Designing a minibinder against a LYR motif containing domain-containing protein

The target is a LYR motif containing domain-containing protein from Pentapetalae.

Target sequence: MAKGLIWATAEDLARNRGRVLSLYRQVLRALNSPDLPLNLAARLHRKAQARAIFMVAAEERSIHNIQDLIDVAEYSLSLLRKGEIPKYIQ

Starting binder sequence: MKSEKEIKAILERTFSSSPPESIEKFREEQKKIKREAEELEDEDSEEAEAFIAEKIFKAFRNFPGRFEALLILLYLLIYGQ

The predicted pose of the binder on its target:
Amino acid sequence: MAKGLIWATAEDLARNRGRVLSLYRQVLRALNSPDLPLNLAARLHRKAQARAIFMVAAEERSIHNIQDLIDVAEYSLSLLRKGEIPKYIQ
Amino acid sequence: MKSEKEIKAILERTFSSSPPESIEKFREEQKKIKREAEELEDEDSEEAEAFIAEKIFKAFRNFPGRFEALLILLYLLIYGQ
Repeated sequence: MAKGLIWATAEDLARNRGRVLSLYRQVLRALNSPDLPLNLAARLHRKAQARAIFMVAAEERSIHNIQDLIDVAEYSLSLLRKGEIPKYIQ
Repeated sequence: MKSEKEIKAILERTFSSSPPESIEKFREEQKKIKREAEELEDEDSEEAEAFIAEKIFKAFRNFPGRFEALLILLYLLIYGQ
């Protein structure tokens, strides 16, 4: 019976859900910054993208997938706080 | 926090495992949604944001690999496409 796997997954998910929600709020705050070179429509679109990403992230059950998400989101947030639109492949 | 090199590796391995046709279909859907957002006359409002977010979210449900679609959308967010 896989009861231990279910509970370990649930505890991992709960721990990471708090981190994901905190990142979502921080991303939205960063996207609202007047320092970003975004017009109104572009800002709305990027906030909608962030919302959709974090809606899907809330349903993710794989701890490894959630960790990759957190890693990429933290990097994106660091660029947004510098007043940059994240770009890493040119 | 991961370095840029490590982030690039995460994205590259995810995209390498995804069918190119599926990625292109998802990108086309995102372009349509972007044009819809550009056509909104409303100011940056919660209702407009939620409306566009729901369309983006529905595109995820139509994509066969949810985690891959999640990283594709994060890739689009990162590169501003």

Every structure and binding outcome described here is a computational prediction rather than a measurement.

1. Q: What does the substitution R66Y, in the binder's fourth helix, do to the starting design? A: It is predicted to be neutral. The binder's Arg66 forms a salt bridge with the target's Glu59. Tyrosine replaces that with a hydrogen bond to the same glutamate and also leans against the target's Val56, plausibly an even trade. The starting sequence remains the best design so far.

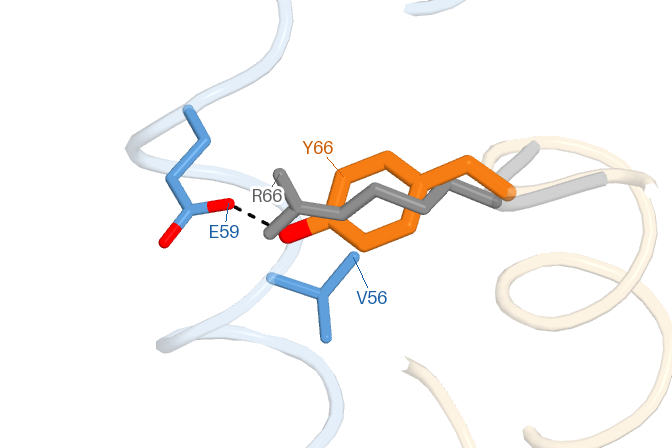
R66Y beside the target's Val56 and Glu59, with the old side chain in gray, the new one in orange and target residues in blue. Dashes in these pictures mark polar contacts in a single prediction; the text follows the consensus of the predictions, so the two can differ.

2. Q: How does I56L, in the binder's third helix, fare? A: Predicted binding stays about the same. Isoleucine and leucine both rest against the target's Ala48, Gln49 and Ala52. They are equally large and similarly hydrophobic, and this patch seems indifferent to where the side chain branches. Ile56 stays.

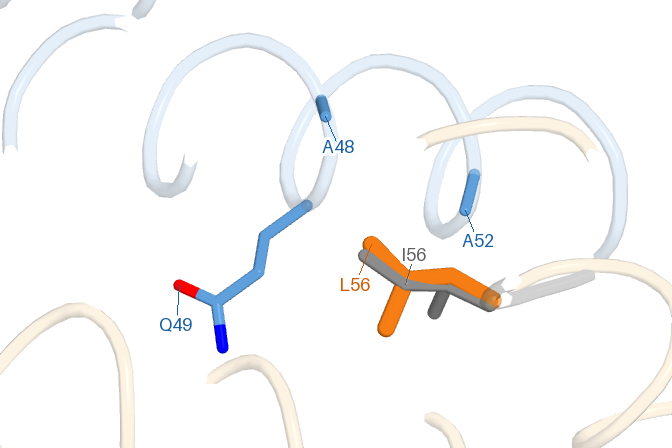
I56L with the target's Ala48, Gln49 and Ala52.

3. Q: What follows from L40A, which shortens a side chain in the binder's second helix? A: The modelled interface holds steady. The binder's Leu40 only grazes the target's Leu44, and alanine makes no lasting contact, so there is apparently little to lose. Elsewhere, the binder's Glu49 meets Leu44, while its Lys34 comes near the like charge of the target's Arg46. The substitution is not kept.

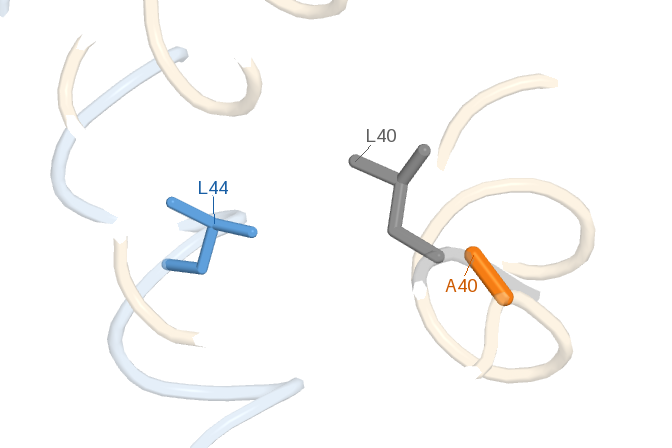
L40A in the binder, next to the target's Leu44.

4. Q: What happens when F60I replaces an aromatic ring in the third helix with a branched aliphatic side chain? A: The substitution is predicted to improve binding. Both residues touch the target's Ala52 and Val56, so the contacts alone do not explain the gain. The more compact isoleucine may simply fit better against these small hydrophobic side chains. F60I is carried forward in the new best design so far.

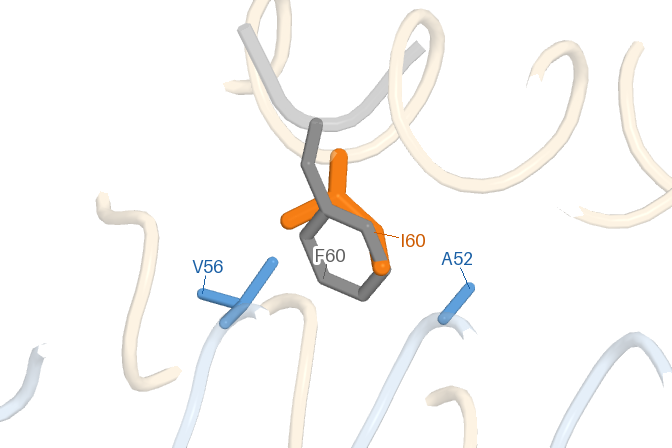
F60I with the target's Ala52 and Val56.

5. Q: Does M1Y, in the loop at the binder's N-terminus, make a difference? A: It is predicted to leave binding essentially unchanged. In the best design so far, Met1 lies against the target's Ser78, whereas tyrosine lies against the target's Glu74. Exchanging one contact for another probably matters little at a chain end, where residues tend to be mobile. Met1 is retained.

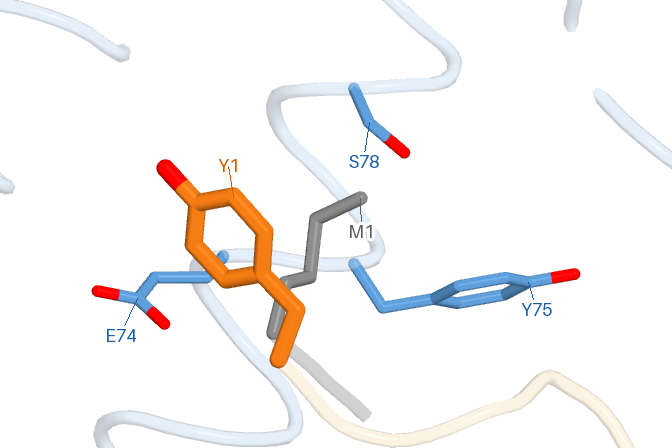
M1Y near the target's Glu74, Tyr75 and Ser78.

6. Q: How does the design respond to L73W, which enlarges a side chain in the fourth helix? A: The modelled interface deteriorates. Leu73 touches the target's Ile53, and tryptophan keeps that contact while reaching the target's Gln49. Although further contacts appear elsewhere, the binder's Ile60 shifts from the target's Ala52 to Ile53, and its Ile52 loses the target's Leu44. The bulky ring seems to disturb the surrounding fit, and Leu73 stays.

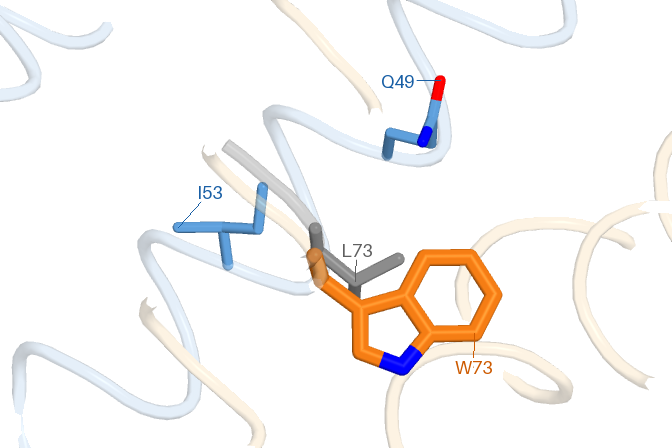
L73W with the target's Gln49 and Ile53.

7. Q: What is the effect of I56T, in the third helix? A: It is predicted to diminish binding. Ile56 spans the target's Ala48, Gln49 and Ala52, but threonine reaches only Ala52. Other contacts rearrange too, with the binder's Ala37 leaving the target's His45. Since leucine is tolerated here and the smaller, more polar threonine is not, the position appears to need a sizeable hydrophobic side chain. The substitution is dropped.

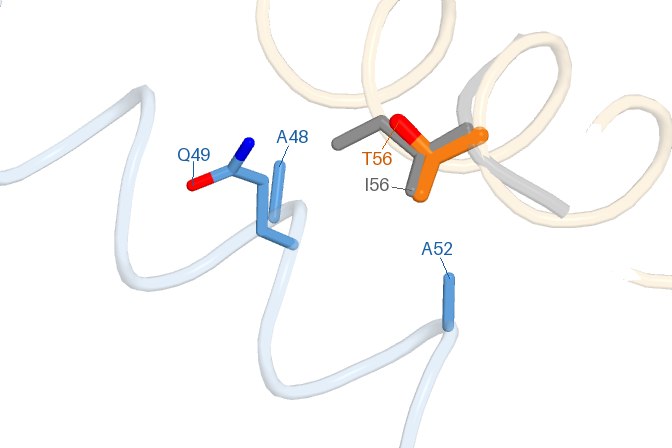
I56T with the target's Ala48, Gln49 and Ala52.

8. Q: What comes of L11M, in the binder's first helix? A: The predicted effect is neutral. Leu11 merely brushes the target's Val72, and the more flexible methionine finds no stable partner. The binder's Tyr79 also loses touch with the target's Tyr88, at no evident cost. Leu11 is kept.

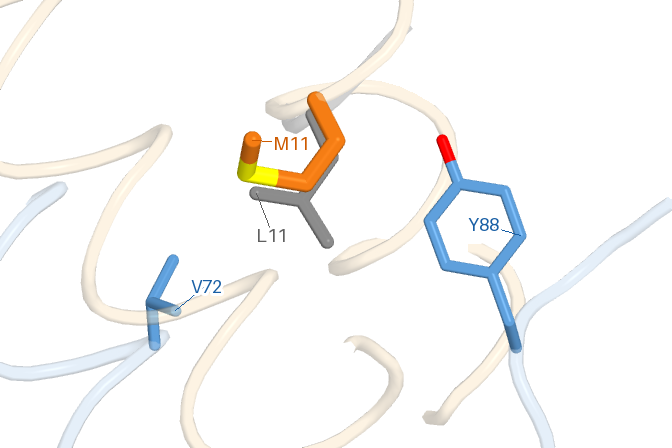
L11M with the target's Val72 and Tyr88.

9. Q: How does K2N, which turns a charged side chain in the N-terminal loop into an amide, compare? A: The modelled interface is about as good as before. Lys2 forms a salt bridge with the target's Asp71. Asparagine still touches Asp71 and makes a hydrogen bond to the target's Glu74, which may make up for the missing charge pair. The best design so far is unchanged.

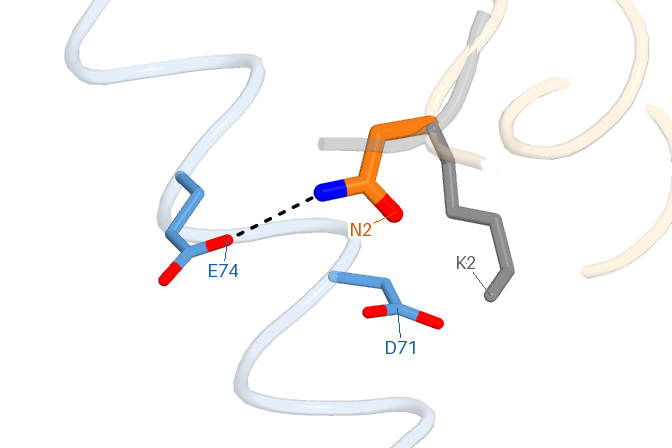
K2N with the target's Asp71 and Glu74.

10. Q: What do I56T and L73A, in the third and fourth helices, do together? A: The pair is predicted to be deleterious. Thr56 again gives up the target's Ala48 and Gln49, while Ala73 still touches the target's Ile53, as leucine does. The shifts elsewhere closely resemble those in step 7, so I56T could account for the result, and the separate effect of L73A is unknown. Neither is kept.

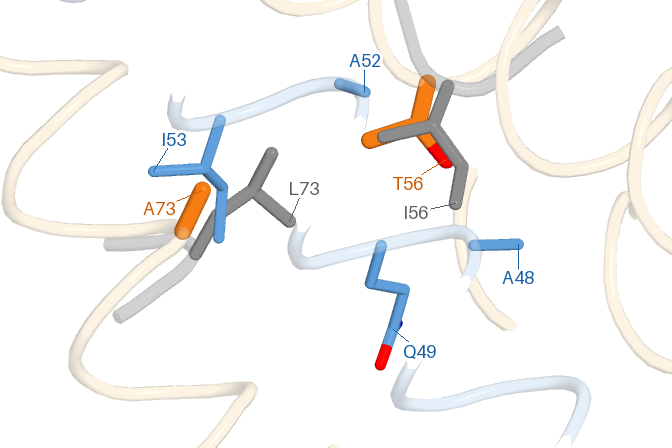
I56T and L73A with the target's Ala48, Gln49, Ala52 and Ile53.

11. Q: What about I7T in the first helix, combined with F57L in the third? A: Predicted binding hardly moves. Thr7 keeps isoleucine's contacts with the target's Val72 and Tyr75 but loses Asp71. Phe57 touches the target's Val56, whereas Leu57 meets Ala52 and Met55 instead. Each substitution could be neutral, or a loss at one site could cancel a gain at the other. Both are set aside.

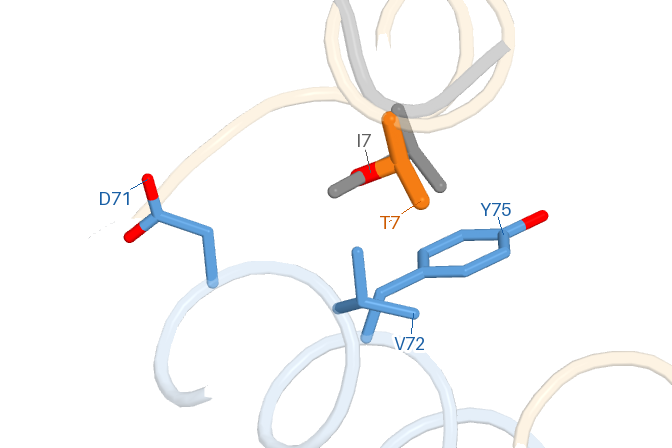
I7T with the target's Asp71, Val72 and Tyr75.

12. Q: What results from E12D in the first helix plus D44K in the loop after the second? A: Together they are predicted to be neutral. Position 12 has no persistent target contact with either side chain. Reversing the charge at position 44 removes a salt bridge to the target's Lys47 but preserves contact with the target's Leu40, suggesting that this bridge contributes little. Neither substitution goes forward.

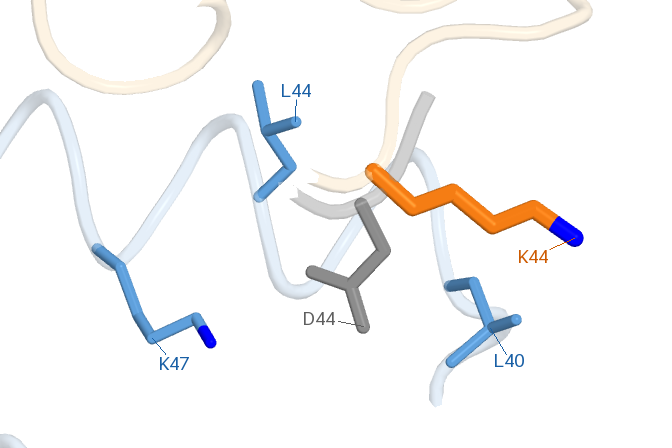
D44K in the binder, with the target's Leu40, Leu44 and Lys47.

13. Q: How does F57I, in the third helix, fare on its own? A: The modelled interface improves. Where phenylalanine touches only the target's Val56, isoleucine covers Ala52, Met55 and Val56. Leucine misses Val56 in step 11, so isoleucine's shape may suit this hydrophobic patch particularly well, though the accompanying I7T clouds that comparison. F57I joins F60I in the best design so far.

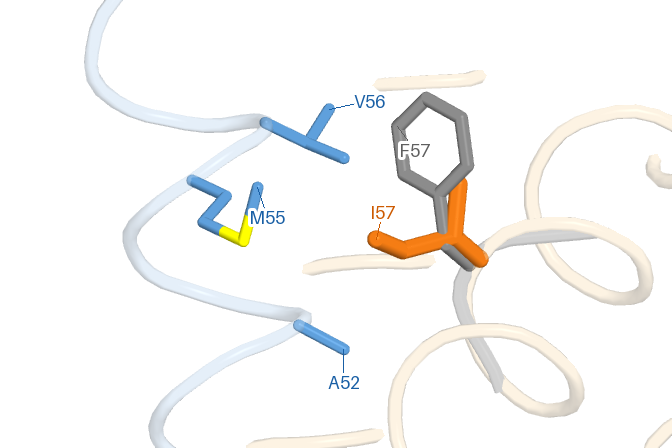
F57I with the target's Ala52, Met55 and Val56.

14. Q: What happens with K34Q in the second helix and L77F in the fourth? A: The combination is predicted to boost binding. Lys34 touches only the target's His45. Glutamine also reaches Tyr88 and Ile89 in the target's C-terminal loop, and its amide forms a hydrogen bond to the backbone of Ile89. Leu77 rests on the target's Arg46 and makes a backbone hydrogen bond to it. Phenylalanine loses that bond but nestles among the target's Leu31, Arg46, Gln49, Ser76, Leu80 and Ile85, a partly hydrophobic setting that plausibly suits a broad ring. The credit cannot be divided between the substitutions, and both are carried forward.

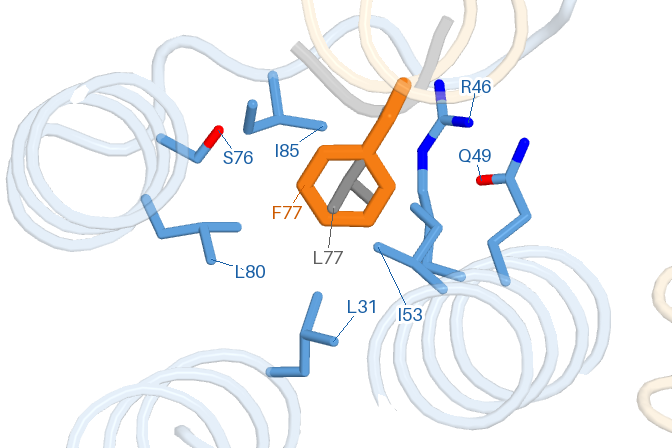
L77F with the target's Leu31, Arg46, Gln49, Ile53, Ser76, Leu80 and Ile85.

15. Q: What if Q34K returns lysine to the second helix while D42G alters the loop that follows? A: This pair is predicted to impair binding. Lysine keeps the target's His45 but loses Tyr88, Ile89 and the hydrogen bond. The binder's Phe77 also parts from the target's Ile85, and its Glu49 loses a salt bridge to the target's Lys47. Asp42 has no regular partner on the target, and glycine just skims the target's Leu40. The contacts point toward position 34, but glycine could also loosen the loop, so the cause is not isolated. Gln34 and Asp42 stay.

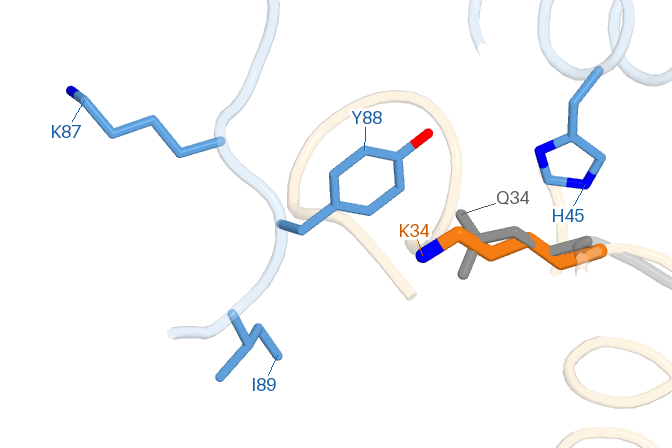
Q34K with the target's His45, Lys87, Tyr88 and Ile89.

16. Q: What does F67A, which removes a ring from the fourth helix, do? A: It is predicted to have little effect on binding. Phe67 lies against the target's Asn65 and Leu69, and alanine retains only Asn65. However, the binder's Leu71 now contacts the target's Asp68 and Leu69, which may compensate. Phe67 is retained.

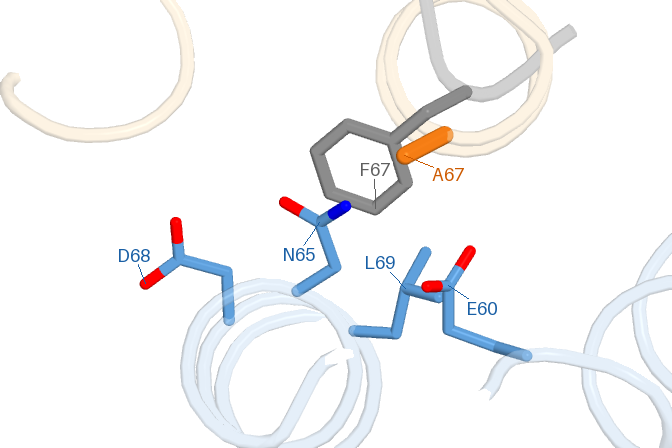
F67A with the target's Glu60, Asn65, Asp68 and Leu69.

The best design overall is the one from step 14. It carries K34Q, F57I, F60I and L77F, and its confidently modelled interface ranks far above that of the starting design.

Final binder sequence: MKSEKEIKAILERTFSSSPPESIEKFREEQKKIQREAEELEDEDSEEAEAFIAEKIIKAIRNFPGRFEALLILLYLFIYGQ

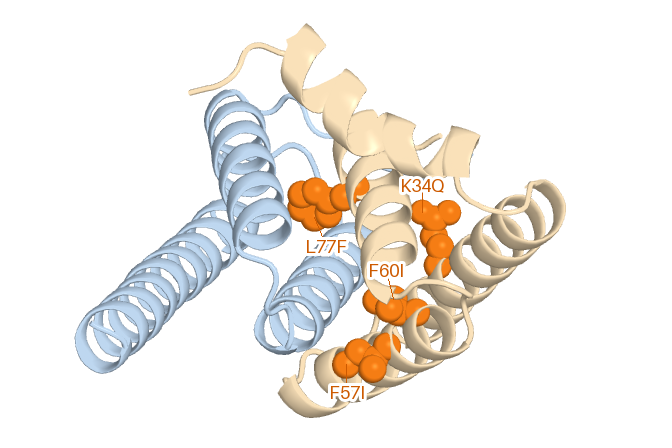
The whole final complex, with the target in pale blue, the binder in pale orange and the side chains that differ from the start as orange spheres.

Against this target, the predictions favor medium-sized aliphatic side chains facing the target helix that bears Ala48, Ala52, Ile53, Met55 and Val56. In the binder, that means isoleucine or leucine at position 56, isoleucine rather than phenylalanine at 57 and 60, and leucine at 73. They also favor Gln34 and Phe77 as a pair, with the amide bonding to the backbone of the target's C-terminal loop and the ring reaching the target's Leu31, Leu80 and Ile85.

Around this core, the final model places the binder's Ile7, Leu70 and Leu74 against hydrophobic target side chains. The binder's Glu46 and Glu49 pair with the target's Arg51, and its basic residues meet the target's Glu59, Asp68 and Asp71. The salt bridges at binder positions 2, 44 and 66 appear replaceable, and positions 1, 11, 40 and 67 tolerate the substitutions tried.

The predictions disfavor a small polar residue such as threonine at binder position 56, the bulk of tryptophan at 73, and lysine at 34 combined with glycine at 42.